# Substitutions in a nanobody against a Bacillus MBL fold metallo-hydrolase

The target was an MBL fold metallo-hydrolase from an unclassified Bacillus.

Target sequence: MIEQLSLGFSNAFLLRGDKTIIVDTGRPGNETRILQALEQRNISPADVSLILLTHGHFDHFGSARALKQKLNVPVAIHHLDHVALQNGKDPALHPTRFTGKLLKLFLHGKTESFEPDIIIRSEFNLEDYGVSGRVIHTPGHTPGSLSIMLANHDVIIGDLLMGGHLGGILSSHIPNIHYFAEDIEQVHNSIHKVIGYQPNRVFVGHGGPLRAVDIKHAFHIPVDKVKL

Starting nanobody, numbered sequentially along the chain: DVQLVESGGGVVQPGGSLRLSCVASGYTSNIHVVGWYRQAPGKEREKVAHIIVNGKTIYADSAKGRFTISRDESKNTVYLQMNSLRPEDTAAYYCRALDNSGEGEYWGQGTLVTVSS

Modelled complex:
Amino acid sequence: MIEQLSLGFSNAFLLRGDKTIIVDTGRPGNETRILQALEQRNISPADVSLILLTHGHFDHFGSARALKQKLNVPVAIHHLDHVALQNGKDPALHPTRFTGKLLKLFLHGKTESFEPDIIIRSEFNLEDYGVSGRVIHTPGHTPGSLSIMLANHDVIIGDLLMGGHLGGILSSHIPNIHYFAEDIEQVHNSIHKVIGYQPNRVFVGHGGPLRAVDIKHAFHIPVDKVKL
Amino acid sequence: DVQLVESGGGVVQPGGSLRLSCVASGYTSNIHVVGWYRQAPGKEREKVAHIIVNGKTIYADSAKGRFTISRDESKNTVYLQMNSLRPEDTAAYYCRALDNSGEGEYWGQGTLVTVSS
Repeated sequence: MIEQLSLGFSNAFLLRGDKTIIVDTGRPGNETRILQALEQRNISPADVSLILLTHGHFDHFGSARALKQKLNVPVAIHHLDHVALQNGKDPALHPTRFTGKLLKLFLHGKTESFEPDIIIRSEFNLEDYGVSGRVIHTPGHTPGSLSIMLANHDVIIGDLLMGGHLGGILSSHIPNIHYFAEDIEQVHNSIHKVIGYQPNRVFVGHGGPLRAVDIKHAFHIPVDKVKL
Repeated sequence: DVQLVESGGGVVQPGGSLRLSCVASGYTSNIHVVGWYRQAPGKEREKVAHIIVNGKTIYADSAKGRFTISRDESKNTVYLQMNSLRPEDTAAYYCRALDNSGEGEYWGQGTLVTVSS
């Protein structure tokens, strides 16, 4: 089961199963909000098995070091985004449009560097961490962007897409290309990969959740037919 | 390279107890998950219990309250204490280890547990 935590600037998520997995951590200082959310749900540190980062951007990994220490849990990220944690900051941002060019001028963030505990290279099974689901590689926003596919077909795709504009303040349920992507062709390929898993709800790093039908429409993907 | 050797299987009556041991050798410093799976004849292999690198434990529903997984780091050994055994616990029990990438997966040879009257 996915529970979305709106951290103002970005989203984090709690994956609830035999254990709880934290997906993304917002900016530095967001650990307080996430810890409070755990307490309100009576989730003890012993019930948290993993911090899973969808990608190596400051507004998603910013509280991971603090949470790792306070919860005594491993942190996982894809190996292609590992350097962002080592540097404590975003790699060079690649705008997808003019709004991104403007936003880039104001986006500066750095936090203390740290080493992840789990470095994912391809698929990753969440069953070992108490949640029925798996992690797949969906590059384009960053080279190491990951999506999480739960057994009930709910998915988290990080920043592969965003919901609406201004962090989801405007039209938060409308699929939109993120303001930044390192490889827009890979973004499109990764969207097709995600849709091929027949998702129910599509959770994103900003705004959302999105509906699969709206994504298919926005990206001109044929509506699935009944299989014979 | 990691090798896993199980021991402690055998034949017991319902209600009995067994303790399985899994001794790891080789390059164990990168191992982040160690635990137990089982496979009954004609069934799929299923998770029983495992320990994550920071000591947190996860149990399958069939094991909760009856089985206890533990680790002795000085002996590089993981134990499965199985109490209140039932005939449906009859299976080959396998030790499994997973490295810090989630792709380096190691299995032991298995040890048989038979629960019968």

All structures and binding changes here were predicted by computation, and none was measured.

1. N54→G, in the binder's CDR2, was superior to the starting design by the score. The asparagine had rested against target N72 and hydrogen bonded to its backbone, whereas glycine bonded to N72 through its own main chain. The side chain was apparently dispensable, and glycine may have let the loop turn more easily. This variant became the incumbent.

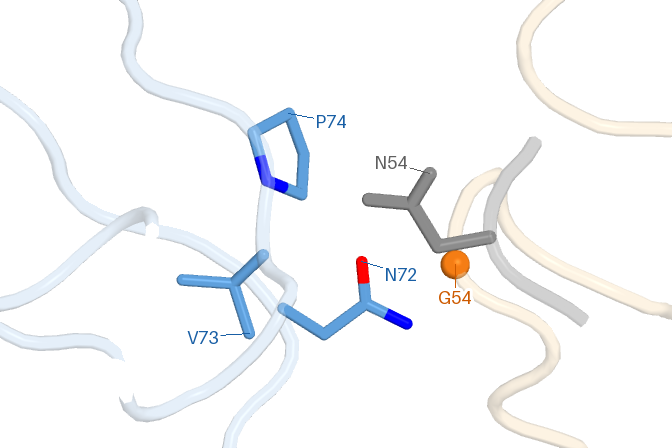
N54→G beside target N72, V73 and P74, with the old side chain in gray, the new residue in orange and target residues in blue. Here and below, any dashes link polar atoms that lie close in one sampled model; only those that persist from model to model count as bonds in the text.

2. S101→Y, in CDR3, was predicted to destabilize the complex. Serine had only grazed target I119, I120 and F124, and tyrosine settled against I119. Elsewhere, binder K47 and K56 gained hydrogen bonds to the target backbone while binder H32 left target D117, suggesting that the ring fitted only by shifting the pose. Serine stayed.

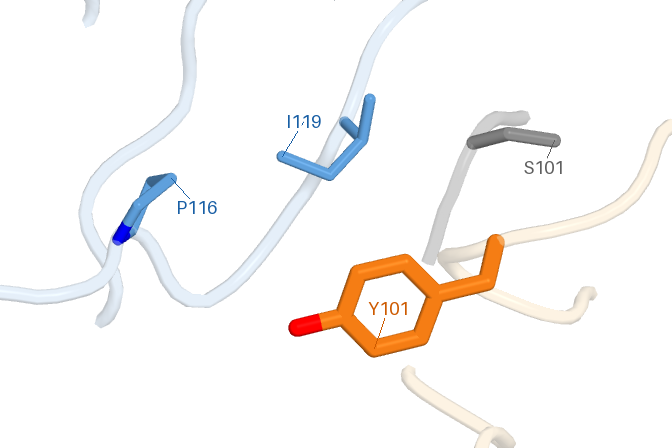
S101→Y near target P116 and I119, with the old binder superimposed on the new pose.

3. G102→Y, at the next CDR3 position, scored as inferior to the incumbent. Where glycine had scarcely reached target F124, tyrosine lay against it and hydrogen bonded to target D128 and the N125 backbone. However, binder L98 lost target D128, and binder E103 traded its hydrogen bond to target S122 for contact with R121. Disturbing the loop probably cost more than the ring returned.

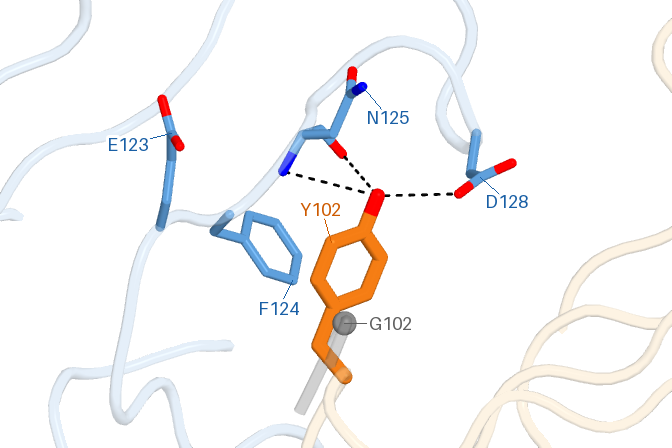
G102→Y with target E123, F124, N125 and D128.

4. With R96→G in CDR3, the complex was predicted to be less stable. The arginine's salt bridge to target D128 vanished, and glycine made no lasting contact. Binder H32 moved toward target F124 and Y129, while binder V33 and T57 lost their holds on target Y129 and K19. The charge pair seemed worth having, and arginine was kept.

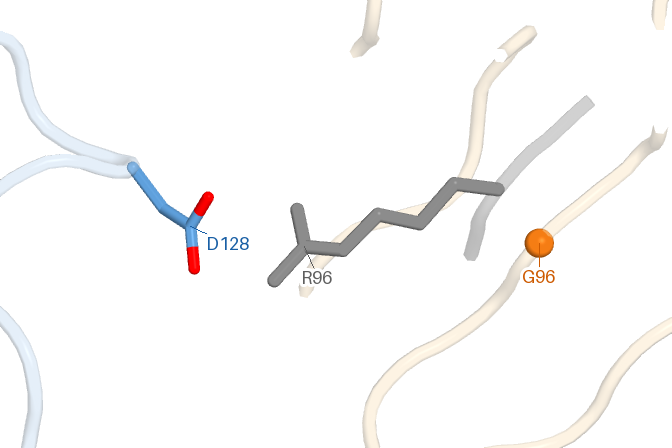
R96→G opposite target D128.

5. S101→L was inferior by the score. Like serine, leucine only skimmed the target, in its case at I119 and R121, so the added hydrophobic surface found little to bury itself against. Binder E103 also lost its hydrogen bond to target S122, and binder V33 parted from target D128.

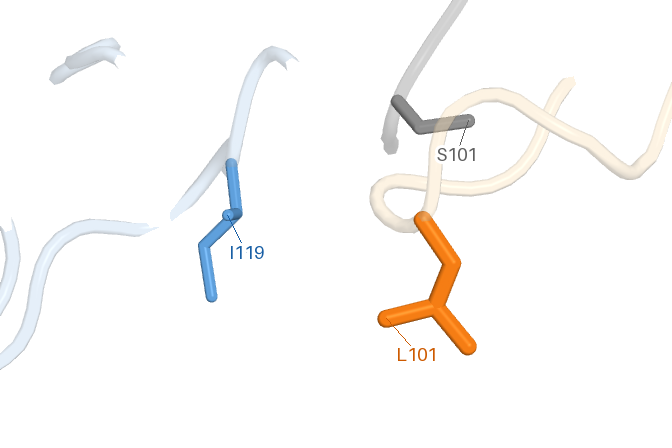
S101→L next to target I119.

6. The CDR2 substitution I52→V was predicted to destabilize the complex. Both side chains met target Y129, and binder K47 even gained a hydrogen bond to the backbone of target E127. The contacts did not explain the result, although the shorter valine may have filled the space less well. Isoleucine remained.

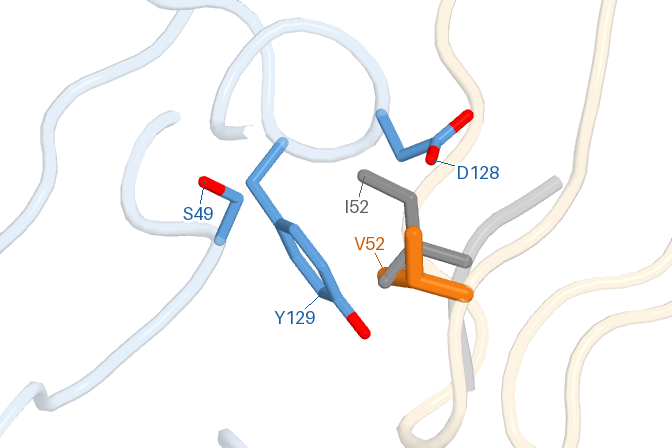
I52→V among target S49, D128 and Y129.

7. I58→F, also in CDR2, was predicted to stabilize the complex and was carried forward. Phenylalanine kept isoleucine's partners, target K19 and Y129, plausibly offering a broader face to the lysine's aliphatic stem and the tyrosine ring. Binder H32 also moved from target D117 to F124 and Y129, hydrogen bonding to the latter. The gain came despite the loss of main-chain hydrogen bonds from binder G54 and T57.

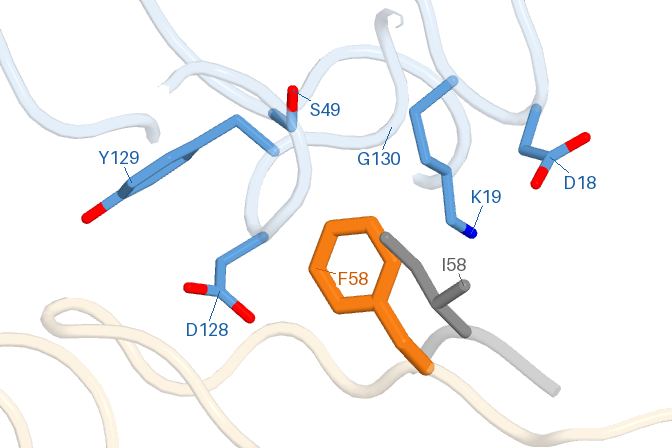
I58→F with target K19 and Y129 and the nearby D18, S49, D128 and G130.

8. F58→Y was inferior to the new incumbent by the score. Tyrosine still leaned on target K19 but no longer on Y129, and binder I52 lost contact with target S49. The added hydroxyl made no hydrogen bond to the target and may have pushed the ring out of its seat, so phenylalanine stayed.

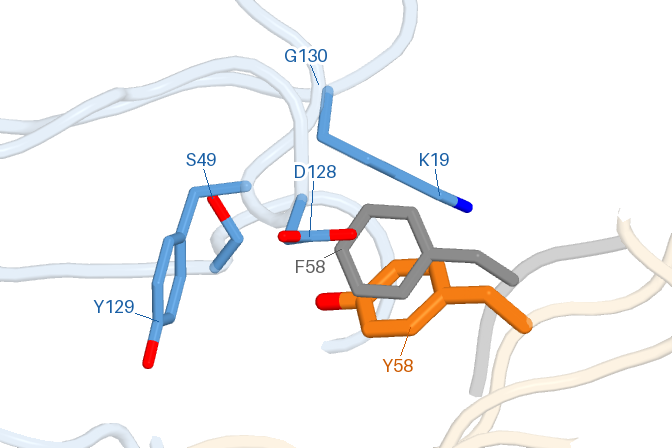
F58→Y with target K19, S49, D128, Y129 and G130.

9. V53→L, in CDR2, left the predicted stability about the same. Leucine retained valine's contacts with target P74 and I118 and extended to D117, while binder G54 and K56 picked up hydrogen bonds to target N72. These additions brought no net benefit, for reasons the contacts did not reveal, and the incumbent kept valine.

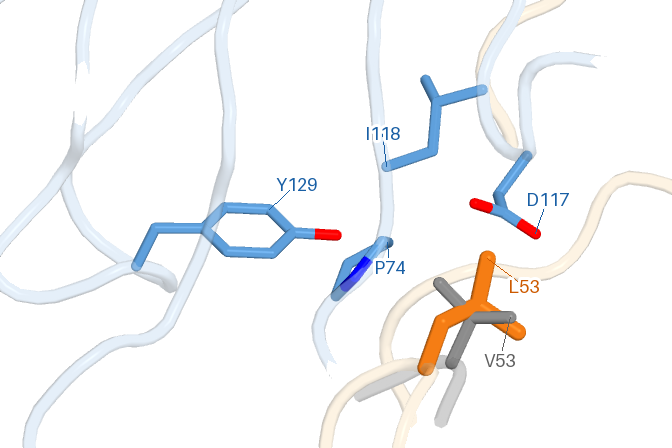
V53→L near target P74, D117, I118 and Y129.

10. The variant carrying T57→N, in CDR2, scored as inferior. Threonine had only brushed target K19, and asparagine found no steady partner. Although binder F58 gained target S49, binder I52 lost it, and binder V53 came away from target P74 and I118. Threonine may therefore have mattered indirectly, its β-branched side chain supporting the shape of CDR2.

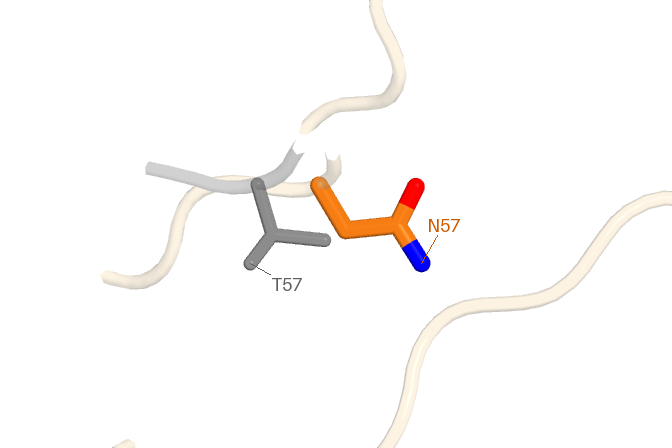
T57→N, with no target residue close enough to be drawn.

11. H32→A, in CDR1, was far superior by the score and became the incumbent. Histidine had pressed against target I118, F124 and Y129 and hydrogen bonded to Y129, whereas alanine hardly reached I118 and Y129. Binder V53 also lost target I118. In exchange, binder N100 paired main chain to main chain with target I119, and binder G54 and K56 hydrogen bonded to target N72. The bulky, polar imidazole had probably fitted this largely hydrophobic patch poorly and kept the other loops from seating.

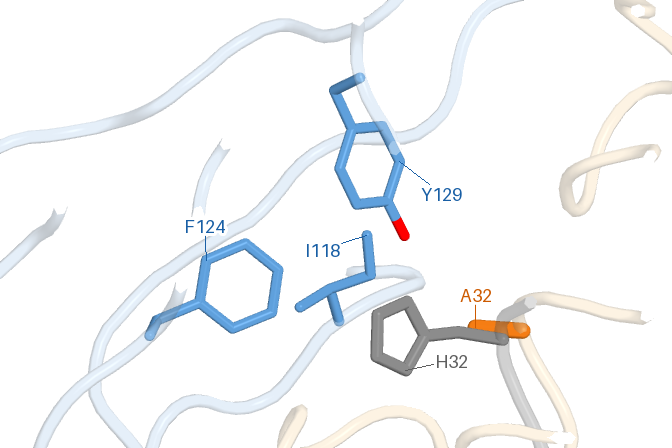
H32→A facing target I118, F124 and Y129.

12. S101→E was predicted to destabilize the complex. In this incumbent, serine lay against target R121. Glutamate kept that contact and added both a salt bridge and a main-chain hydrogen bond to it, so the contacts alone did not account for the outcome. The charge pair may not have repaid the cost of desolvating and ordering a long side chain.

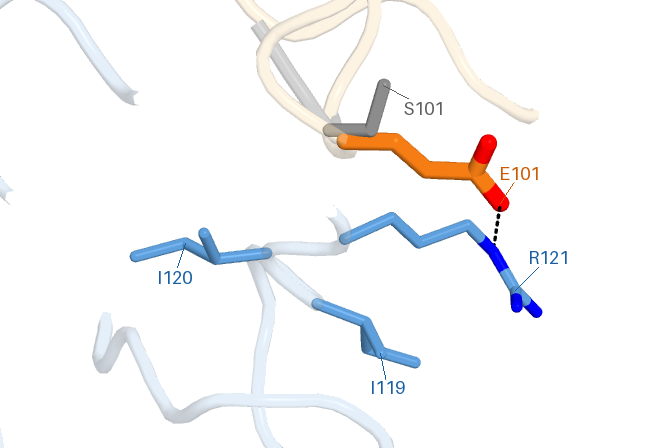
S101→E alongside target I119, I120 and R121.

13. For H50→R, in CDR2, the prediction was a large destabilization. Histidine had sat against target D128 and hydrogen bonded to its backbone. Arginine did the same, adding a salt bridge to D128 and a bond to the backbone of target E127, while binder K56 lost its bond to target N72. That loss seemed too modest to explain the drop. Since binder R96 already paired with D128, another arginine may have crowded the site with bulk and positive charge.

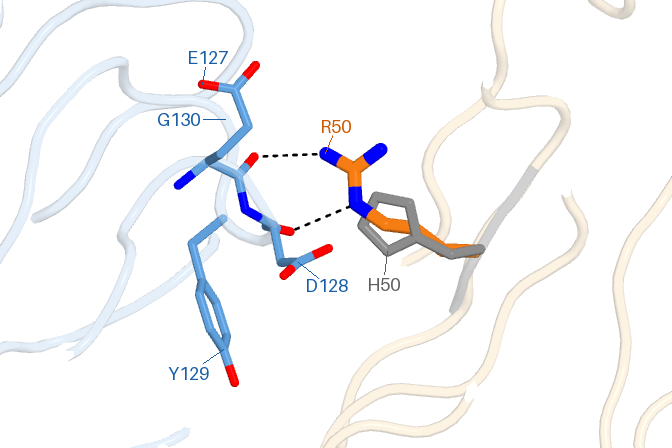
H50→R beside target E127, D128, Y129 and G130.

14. S101→T scored about level with the incumbent and was not adopted. Threonine met target R121 as serine had, and no other contact changed. Set beside tyrosine, leucine and glutamate, this suggested that the position preferred a small, neutral side chain with a hydroxyl.

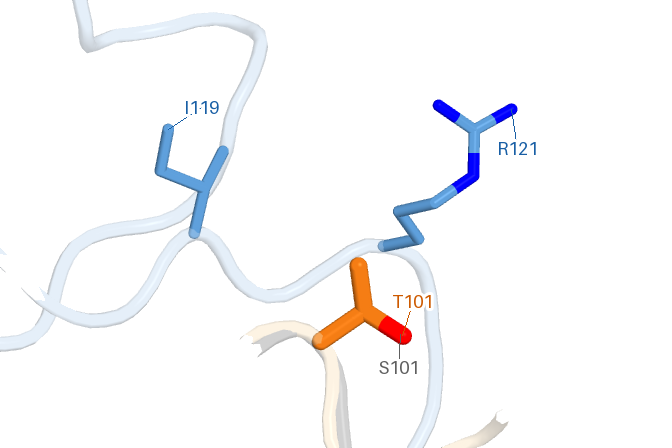
S101→T near target I119 and R121.

15. G102→S was inferior by the score. Serine made fuller contact with target F124 than glycine had, and binder E103 reached target R121, but binder V33 lost target Y129. As both a small and a large side chain had now fared worse, CDR3 probably depended on glycine's backbone freedom or on the room it left.

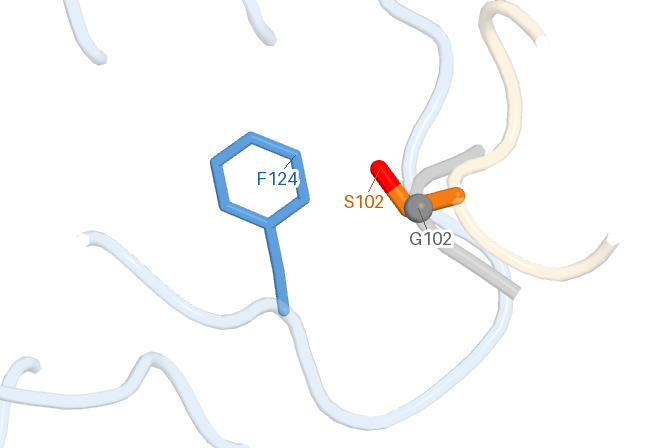
G102→S next to target F124.

16. I52→V, now made with binder A32 and F58 in place, was again predicted to destabilize the complex. This time a loss was visible: isoleucine spanned target S49 and Y129, while valine reached only Y129. The extra carbon appeared to be useful in both backgrounds.

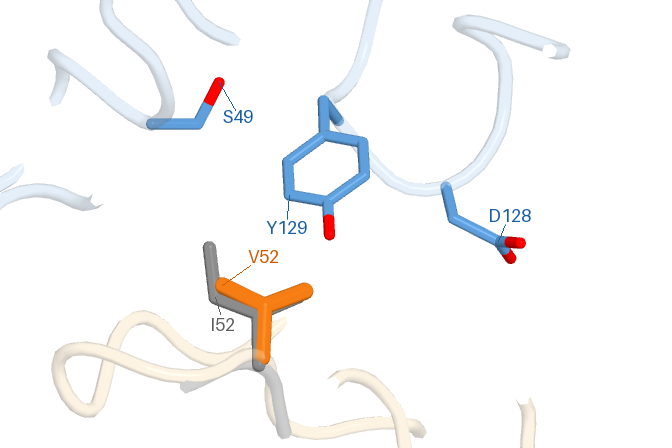
I52→V with target S49, D128 and Y129.

17. N100→H, in CDR3, was far inferior by the score. Histidine lay against target I118 and I119 and hydrogen bonded to the I119 backbone, but asparagine's main-chain pairing with that strand was gone. Binder V53 regained target I118, while binder V33 lost target Y129 and binder K56 its bond to target N72. The ring probably wedged the loop away from the strand, and the incumbent stood.

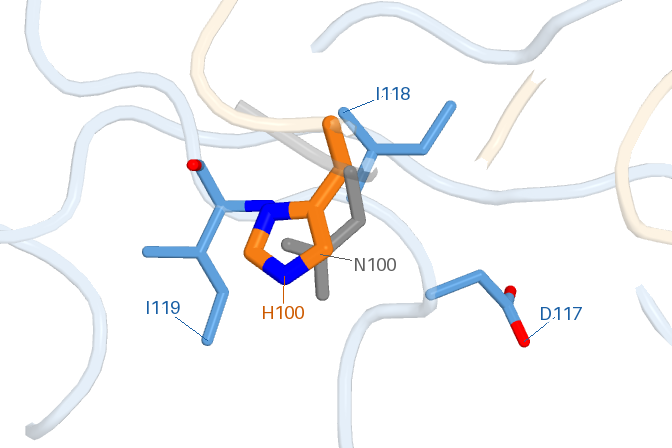
N100→H with target D117, I118 and I119.

The best design overall carried H32→A + N54→G + I58→F. It was far superior to the starting nanobody by the score, and its interface was predicted with confidence.

Final sequence: DVQLVESGGGVVQPGGSLRLSCVASGYTSNIAVVGWYRQAPGKEREKVAHIIVGGKTFYADSAKGRFTISRDESKNTVYLQMNSLRPEDTAAYYCRALDNSGEGEYWGQGTLVTVSS

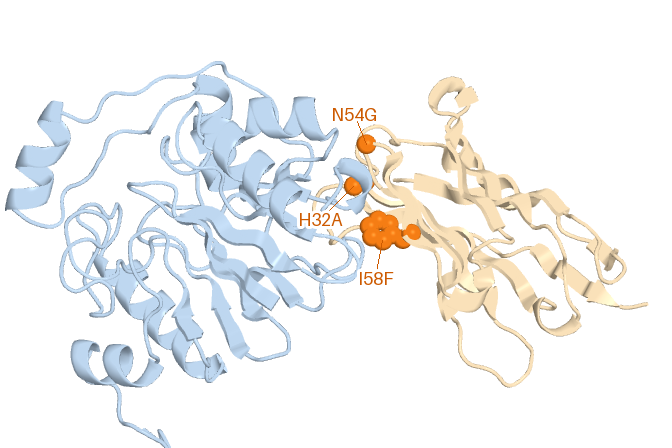
The whole final complex, with the target in pale blue, the binder in pale orange and the side chains that differ from the start as orange spheres.

The predictions favored a binder that surrounded target Y129 with well-fitted hydrophobic side chains: V33, an isoleucine at 52 long enough to reach target S49, and a phenylalanine at 58 that also met target K19. Next door, target D128 was best served by binder R96 as its salt-bridge partner, with histidine at 50. Much of the remaining recognition involved the target's backbone, with binder K56 bonding to it at P45, V48, L71 and N72, and binder N100 pairing with it at I119. Binder E103 added a hydrogen bond to target S122, although it, V33 and K56 were never varied.

Elsewhere on the binder, the predictions favored small residues: alanine at 32, glycine at 54 and 102, and serine or threonine at 101. Position 53 accepted valine or leucine, and 57 preferred threonine to asparagine. The changes to avoid were histidine at 32 or 100, arginine at 50, loss of the arginine at 96, a shorter side chain at 52, a ring hydroxyl at 58, and bulky residues at 101 or 102. Added side-chain contacts often scored worse, and the largest predicted gain came from trimming a side chain, which appeared to let the neighboring loops hydrogen bond to the target's backbone.